# Designing a minibinder for a nuclear transport factor 2 family protein

The target is a nuclear transport factor 2 family protein from Ruegeria.

Target sequence: MFEKGATEMLFADALEKASSYAAAWSSNDPAQVAAHFAEDGAARLNSGKAIRGREAIASDYAAPFFRDFPGSSVLLHDFRLSGNHALFTGMLVGPGKRESSPVRLLGWEEWTLDDNGLIQLSLVWFDRDDHARQGGDTFS

Starting binder: EEEEDEEDDEREEREFRRAIRELRRVIRRIPGMDSEEFREYMERNMPVIMRLIGIIISSPRDIEEKDRLLDDFYDLYYSNRR

The two are predicted to dock like this:
């Protein structure tokens, strides 16, 4: 059995999942972000405490970003996959809280995926000083 | 107004070139590290590295060269995160 098609499908499927994640971050709906995680999945922001479970990920990770940067979108910038390990790089863009201060904030997520392709662990990085400079309050 | 635009472009060019040089320095340092050194280095320096990557990604300059540099960094990062 030739597996070339299966390998190409896995990468294309993974890229579709990365695009879906960026779309969830552009939806301004925290539950859509959390749905990309395993039910017992976790996120850690800048080496902080683990935020475990979809409910906490929605309320303690996604919702604060949507509150800090209403109307924002995330543009998928780069995505890489090897085995069950991925790197998602996205640029949060939007009008910001102040009329004259549009937001551009790079986000980095390193994923360990479960067998269903859901995020079991995301190591999240963003520049706290850049976040605060652009009007972010929640994580400063 | 046009003079300010030219100064902004020159500043952005200098910023881009500096970010490229600094990311190359990071890329050169990583192969000499063991796993614990790599973990500690990345935890200490990831905010700065993110800033460099953000500048590089946002620039319209030297697309093919910057993509190769980013690929090099990404490949090194992955090979050291096992």
């Amino acid at each position: 059995m030739f597996e070339k098609g299966a390998t190409e499908m896995l990468f294309a499927d993974a890229l579709e999942k990365a695009s879906s994640y960026a779309a969830a971050w552009s939806s301004n709906d925290p539950a859509q972000v959390a749905a990309h995680f395993a039910e017992d999945g976790a996120a850690r922001l800048n080496s902080g405490k683990a935020i475990r479970g979809r409910e906490a990920i929605a309320s303690d990770y996604a919702a604060p970003f949507f509150r800090d940067f209403p109307g924002s979108s995330v543009l998928l910038h780069d995505f890489r996959l090897s085995g069950n390990h991925a790197l998602f790089t996205g640029m949060l863009v939007g009008p910001g809280k102040r009329e004259s201060s549009p937001v551009r904030l790079l986000g980095w997520e390193e994923w360990t995926l479960d067998d269903n392709g859901l995020i079991q662990l995301s190591l999240v990085w963003f520049d706290r000083d850049d976040h605060a400079r652009q009007g972010g309050d929640t994580f400063s | 107004e046009e003079e300010e635009d030219e100064e902004d472009d020159e500043r952005e060019e200098r910023e881009f070139r500096r970010a490229i040089r600094e990311l190359r320095r990071v890329i050169r340092r990583i192969p000499g590290m063991d796993s614990e050194e790599f973990r500690e280095y990345m935890e200490r320096n990831m905010p700065v590295i993110m800033r460099l990557i953000g500048i590089i990604i946002s620039s319209p300059r030297d697309i093919e060269e910057k993509d190769r540099l980013l690929d090099d960094f990404y490949d090194l990062y992955y090979s050291n995160r096992r």

Every structure and binding effect described here is predicted by computation rather than measured.

## 1. Positions 46 and 70

The binder's Met46, in helix 2, rests on target Trp108 and Trp125, while its Leu70, in helix 3, has no regular partner. What happens with phenylalanine in place of each?

Result: Predicted affinity decreases, so the starting binder remains the working design. The mutant cannot be placed reliably on the target, leaving no contacts to explain the loss.

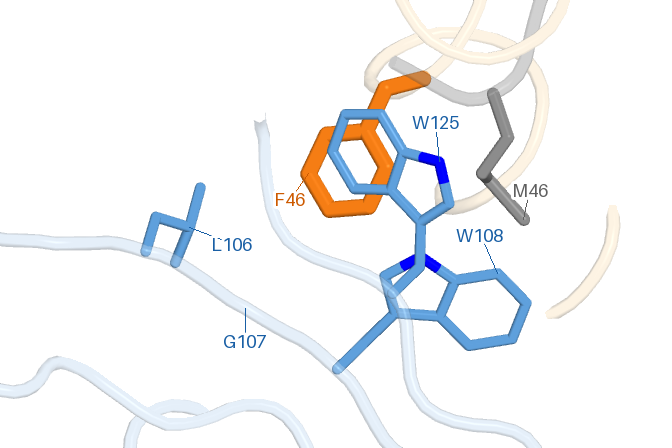
Phenylalanine (orange) in place of Met46 (gray), with target Trp108 and Trp125 (blue). Here and below, any dashes link polar atoms that lie close in one sampled model; the description keeps to bonds found in a majority of the models.

## 2. Position 81

Arg81, in the loop ending the binder, forms a salt bridge with target Glu110. How does tyrosine in place of Arg81 fare?

Result: The edit is computed to be unfavorable and is dropped. Tyrosine lies against target His85 and Glu110, but its ring apparently fits too poorly to repay the lost salt bridge.

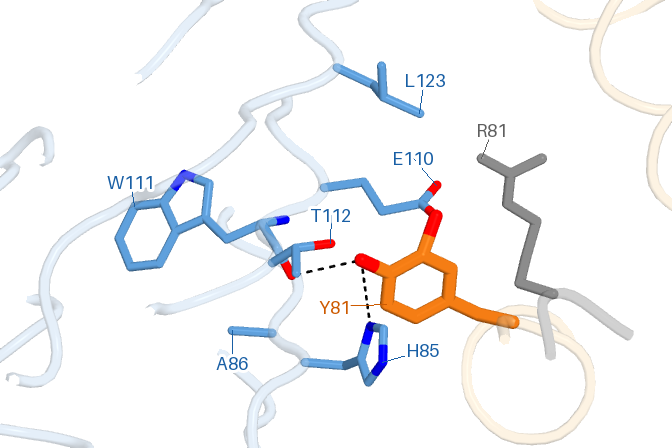
Tyrosine in place of Arg81, with target His85 and Glu110.

## 3. Position 47

Pro47, in the binder's helix 2, only grazes target Trp125 and Asp127. What does isoleucine in place of Pro47 do?

Result: Predicted affinity increases greatly, and this mutant becomes the working design. Ile47 settles against both residues, and binder Arg51 gains a salt bridge to target Asp129. The larger hydrophobic side chain probably fills spare room, and removing proline, which cannot donate a backbone hydrogen bond, may steady the helix.

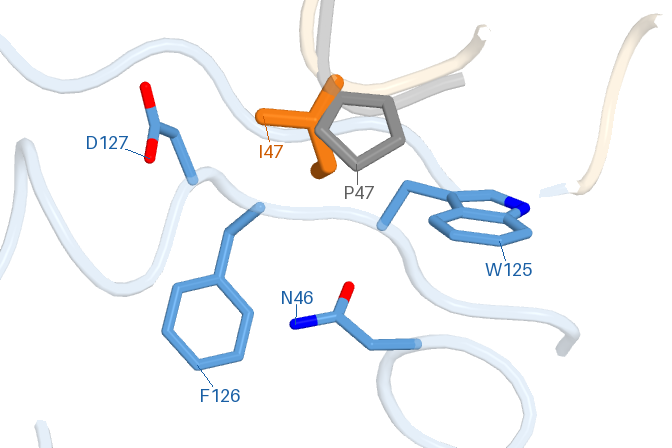
Isoleucine in place of Pro47, with target Trp125 and Asp127.

## 4. Position 53

Farther along helix 2, binder Ile53 leans on target Leu106. Does valine in place of Ile53, one carbon smaller, make a difference?

Result: Predicted affinity decreases sharply, and Ile53 stays. Valine still meets target Leu106, so the contacts do not explain so large a loss. Looser packing is one possibility.

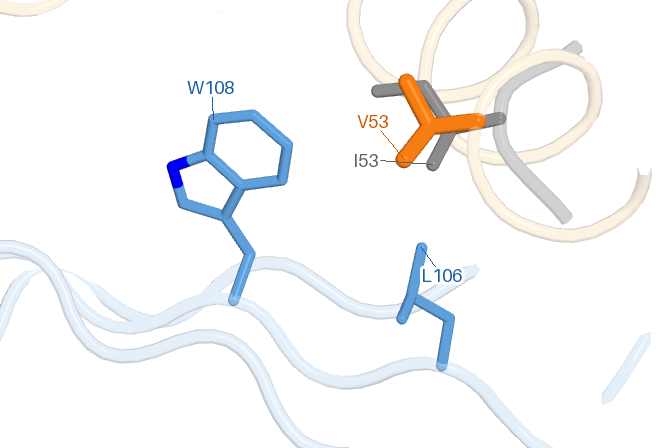
Valine in place of Ile53, with target Leu106 and Trp108.

## 5. Positions 78 and 82

Binder Tyr78, in helix 3, covers target Arg80, Ser82, His85, Ala86 and Leu87, hydrogen bonding to the backbone of Ser82 and His85. The binder's terminal Arg82 brushes target His85. What follows from isoleucine in place of Tyr78 and glutamine in place of Arg82?

Result: The pair is computed to be favorable and joins the working design. Ile78 touches target Arg80, His85 and Ala86, and Gln82 just reaches target Ser82. Binder Tyr74 picks up target Leu87, while binder Ile57 leaves target Met91. The old hydrogen bonds appear dispensable, though neither edit can be credited alone.

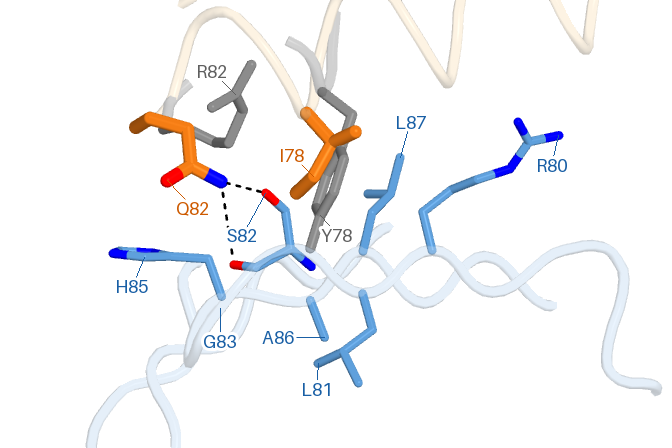
Isoleucine in place of Tyr78 and glutamine in place of Arg82, with target Arg80, Ser82 and His85.

## 6. Positions 43, 54, 57 and 75

Binder Glu43 hydrogen bonds to target Ser47 and touches Trp125, Gly54 grazes target Leu106, Ile57 meets target His77, and Asp75 pairs with target Arg80. What about alanine in place of Glu43, glutamate in place of Gly54, valine in place of Ile57 and asparagine in place of Asp75?

Result: The set is computed to be strongly unfavorable and is discarded. The binder shifts, with Glu54 forming a salt bridge to target Arg104 and Val57 moving to target Asp78. The hydrogen bond from position 43 and the salt bridge from 75 vanish, and binder Ile47 and Ile53 leave target Trp125 and Leu106, respectively. These losses plausibly outweigh the new contacts.

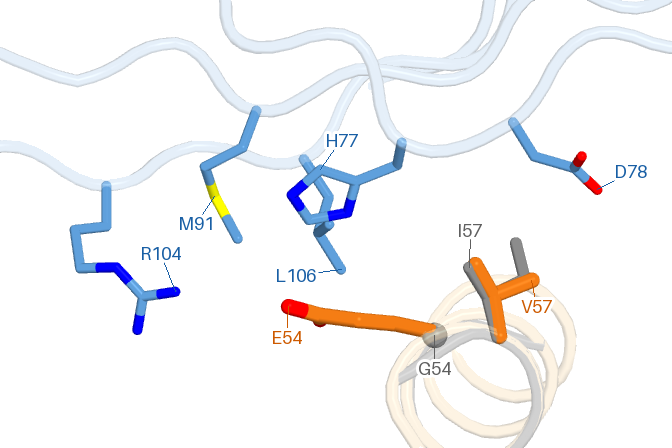
Valine in place of Ile57 and glutamate in place of Gly54, with target His77, Asp78 and Arg104, the old binder overlaid on the new pose.

## 7. Position 75

Asp75, in the binder's helix 3, makes a salt bridge with target Arg80. What does glutamate in place of Asp75 bring?

Result: Predicted affinity is essentially unchanged, and Asp75 is retained. Glutamate makes the same bridge, suggesting that the flexible arginine accommodates either length of acid.

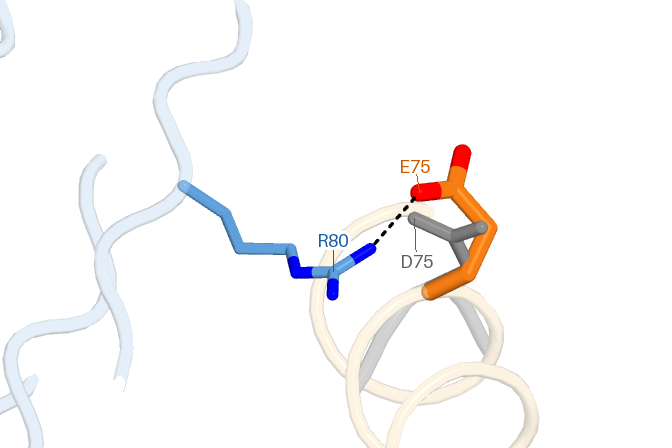
Glutamate in place of Asp75, with target Arg80.

## 8. Positions 46, 47, 77 and 81

Binder Met46 and Ile47 together cover target Trp108, Trp125 and Asp127. Binder Tyr77 also touches Trp108 and, like Arg81, bonds to target Glu110. What comes of leucine in place of Met46, tyrosine in place of Ile47, glutamate in place of Tyr77 and lysine in place of Arg81?

Result: Predicted affinity decreases steeply, and none is kept. The binder sits differently, with Leu46 still on the tryptophans, Tyr47 on target Leu106 and Trp108, and Lys81 without a lasting partner. Glu77 hydrogen bonds to target Trp125 but lies near target Glu110, so charge repulsion may contribute.

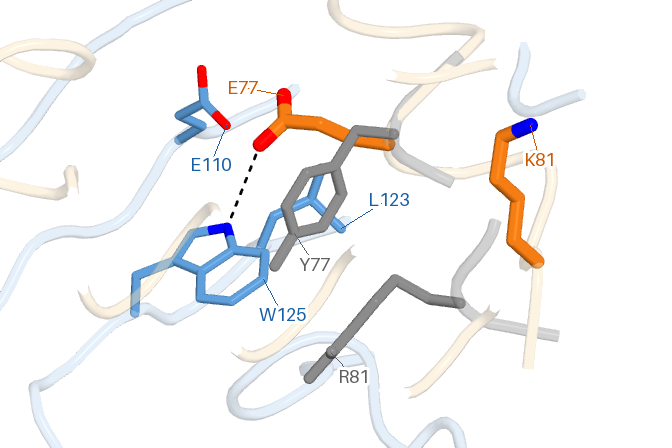
Glutamate in place of Tyr77 and lysine in place of Arg81, with target Glu110 and Trp125, the old binder overlaid on the new pose.

## 9. Positions 43, 47, 71 and 82

Binder Glu43 bonds to target Ser47, Ile47 rests on target Trp125 and Asp127, Asp71 pairs with target Arg80, and Gln82 skims target Ser82. How do valine in place of Glu43, arginine in place of Ile47, proline in place of Asp71 and asparagine in place of Gln82 fare?

Result: This mutant is computed to be highly unfavorable and is set aside. Val43 touches target Trp125, Arg47 keeps only target Asp127, and Asn82 has no stable contact. Salt bridges from binder position 71 to Arg80 and from binder Arg51 to Asp129 disappear. Proline may also distort helix 3.

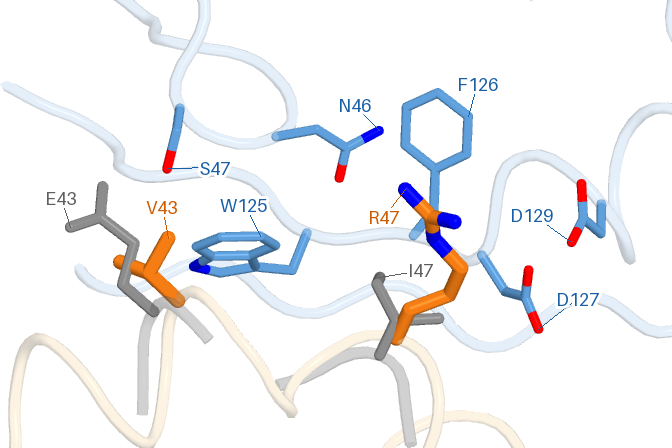
Arginine in place of Ile47 and valine in place of Glu43, with target Ser47, Trp125 and Asp127.

## 10. Positions 51, 71, 81 and 82

Salt bridges link binder Arg51 to target Asp127 and Asp129, Asp71 to target Arg80, and Arg81 to target Glu110, while Gln82 grazes target Ser82. What happens with phenylalanine in place of Arg51, glutamate in place of both Asp71 and Arg81, and arginine in place of Gln82?

Result: Predicted affinity decreases greatly, and the working design stands. No dependable bound arrangement emerges. Removing two arginines that face target acids, and making one an acid itself, probably spoils the charge match.

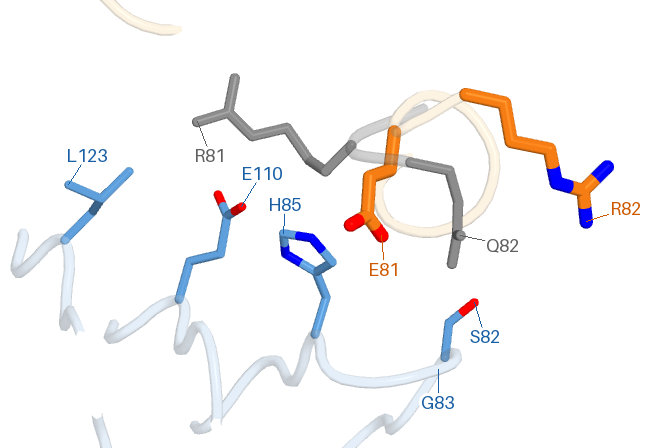
Glutamate in place of Arg81 and arginine in place of Gln82, overlaid on the earlier pose, with target Ser82 and Glu110.

## 11. Positions 50, 57, 71 and 81

Met50, in the binder's helix 2, spans target Leu106, Gly107, Trp108 and Trp125. Binder Ile57 meets target His77, while Asp71 and Arg81 pair with target Arg80 and Glu110. What about valine in place of both Met50 and Ile57, serine in place of Asp71 and isoleucine in place of Arg81?

Result: Predicted affinity increases, and all four edits enter the working design. Val50 sits on target Leu106 and Trp108, Val57 on target His77 and Met91, and Ile81 on target His85 and Glu110. Ser71 hydrogen bonds to target Arg80, and binder Ile47 now reaches target Asn46. A closer fit may offset the lost salt bridges, though no edit's share can be separated.

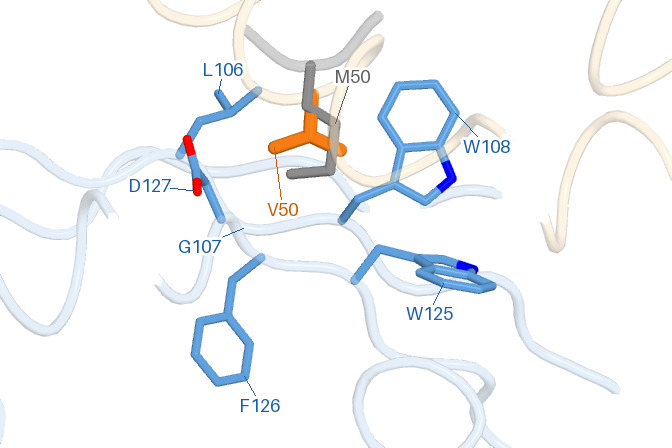
Valine in place of Met50, with target Leu106, Trp108 and Trp125.

## 12. Positions 46 and 73

Binder Met46 lies against target Trp108 and Trp125, and Phe73 meets Trp108 from the binder's helix 3. What do aspartate in place of Met46 and histidine in place of Phe73 do?

Result: The pair is computed to be very unfavorable and is dropped. The mutant's placement is uncertain, but polar side chains are probably poor partners for these broad aromatic surfaces.

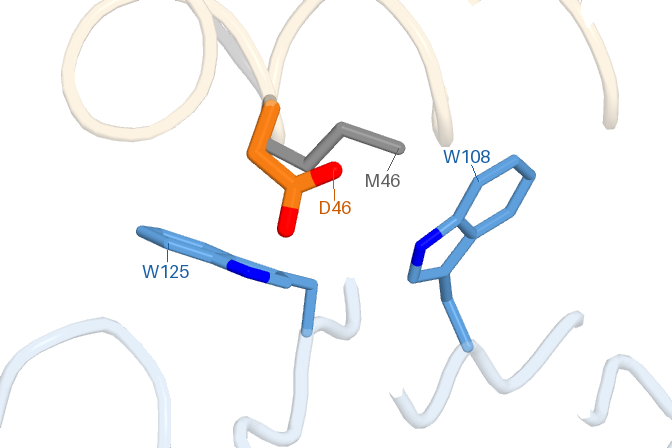
Aspartate in place of Met46, overlaid on the earlier pose, with target Trp108 and Trp125.

## 13. Positions 53, 58, 70 and 74

Binder Ile53 touches target Leu106 and Trp108, Ser58 skims target Met91 and Arg104, and Leu70 brushes target His77. Binder Tyr74 hydrogen bonds to that histidine amid target Asp78, Arg80, Leu87 and Trp108. What follows from lysine in place of Ile53, aspartate in place of Ser58, phenylalanine in place of Leu70 and arginine in place of Tyr74?

Result: Predicted affinity decreases sharply, and nothing carries forward. No trustworthy complex is modelled. Burying charges at positions 53 and 74 is a plausible cost.

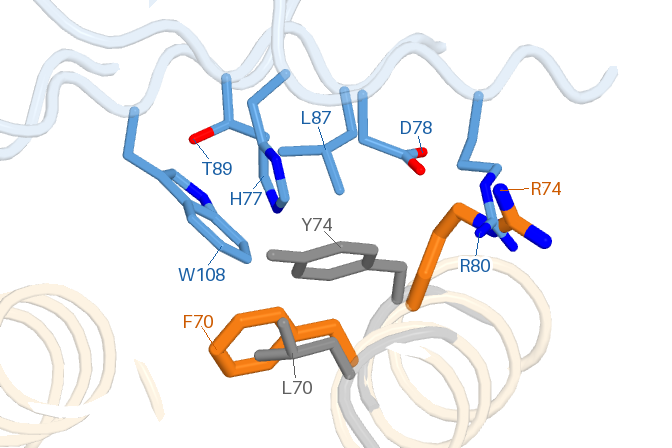
Arginine in place of Tyr74 and phenylalanine in place of Leu70, overlaid on the earlier pose, with target His77 and Arg80.

## 14. Positions 70, 73, 74 and 78

Along the binder's helix 3, Leu70 grazes target His77, Phe73 meets target Trp108, Tyr74 contacts both, and Ile78 touches target Arg80, Ser82 and Ala86. What comes of isoleucine in place of Leu70, glycine in place of Phe73, tryptophan in place of Tyr74 and methionine in place of Ile78?

Result: The combination is computed to be strongly unfavorable and is discarded. Trp74 hydrogen bonds to target Asp78 instead of His77, and Met78 reaches target Leu87, but Ile70 and Gly73 lose touch with the target. Glycine likely uncovers part of target Trp108 and loosens the helix.

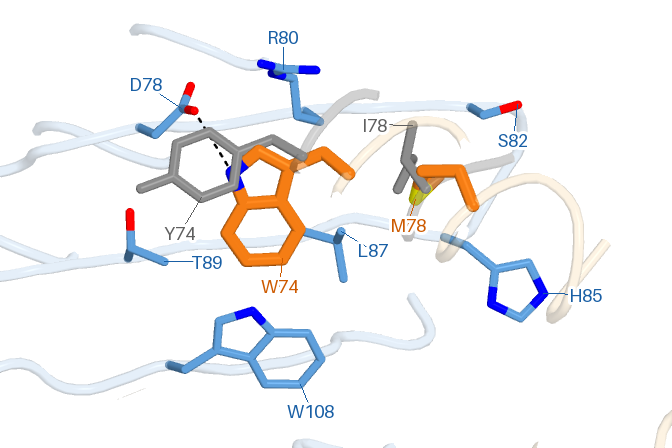
Tryptophan in place of Tyr74 and methionine in place of Ile78, with target Asp78, Arg80 and Leu87.

## 15. Positions 43 and 82

Binder Glu43 and Gln82 hydrogen bond to target Ser47 and Ser82, respectively. How do asparagine in place of Glu43 and alanine in place of Gln82 fare?

Result: The pair is computed to be about neutral and is not adopted. Both bonds give way to glancing contacts, while binder Ile78 gains target Leu81. Such bonds may add little because water can replace them.

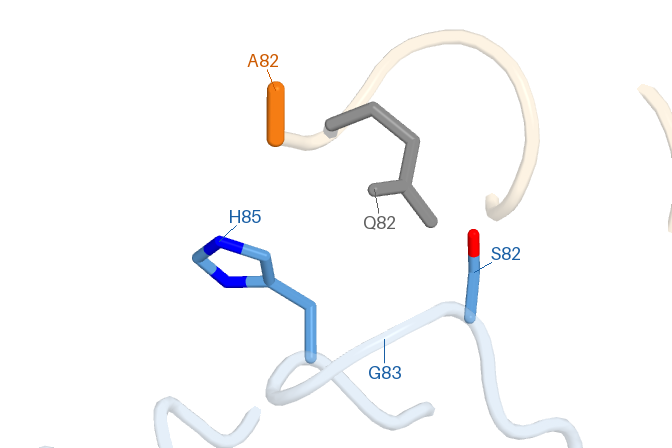
Alanine in place of Gln82, with target Ser82 and His85.

## 16. Position 73

The ring of binder Phe73 rests on target Trp108. What does arginine in place of Phe73 do?

Result: Predicted affinity decreases greatly, and Phe73 stays. The mutant finds no convincing seat on the target. Arginine can stack on tryptophan, but here the cost of burying its charge probably dominates.

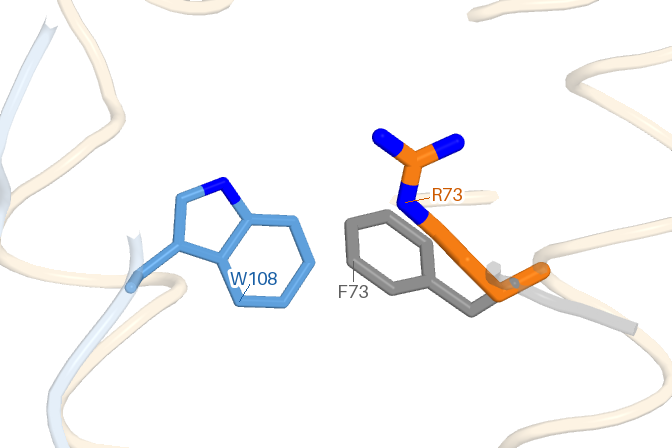
Arginine in place of Phe73, overlaid on the earlier pose, with target Trp108.

## What this target wants from a binder

The best design is mutant 11, with predicted affinity far above the starting binder's and a confidently modelled interface. It carries Ile47, Val50, Val57, Ser71, Ile78, Ile81 and Gln82.

Its sequence: EEEEDEEDDEREEREFRRAIRELRRVIRRIPGMDSEEFREYMERNMIVIVRLIGIIVSSPRDIEEKDRLLSDFYDLYISNIQ

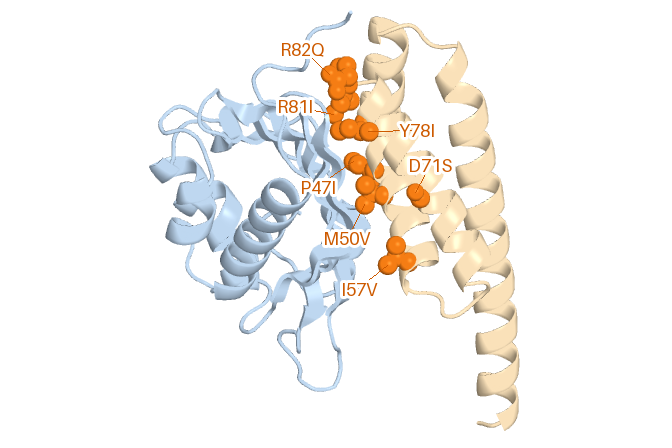
The whole final complex, with the target pale blue, the binder pale orange and the changed side chains as orange spheres.

The predictions favor hydrophobic cover for the target's strand residues Leu106, Trp108 and Trp125, supplied by binder Met46, Ile47, Val50, Ile53 and Phe73. Single edits give the clearest evidence: isoleucine over proline at 47, isoleucine over valine at 53, and phenylalanine over arginine at 73.

Around this core, the favored design uses Tyr74 and Tyr77 to combine packing with hydrogen bonds to target His77 and Glu110. Its Arg51 faces target Asp127 and Asp129, and Ser71 and Asp75 face target Arg80. Support for these is less direct, coming mostly from combined edits. Either acid serves at binder position 75, isoleucine is accommodated at 78 and 81, and the hydrogen bonds from 43 and 82 appear optional.

The predictions argue against charges in the hydrophobic core and tyrosine at binder position 81. With less certainty, they also favor avoiding acids beside target Glu110 and keeping new prolines or glycines out of the contacting helices.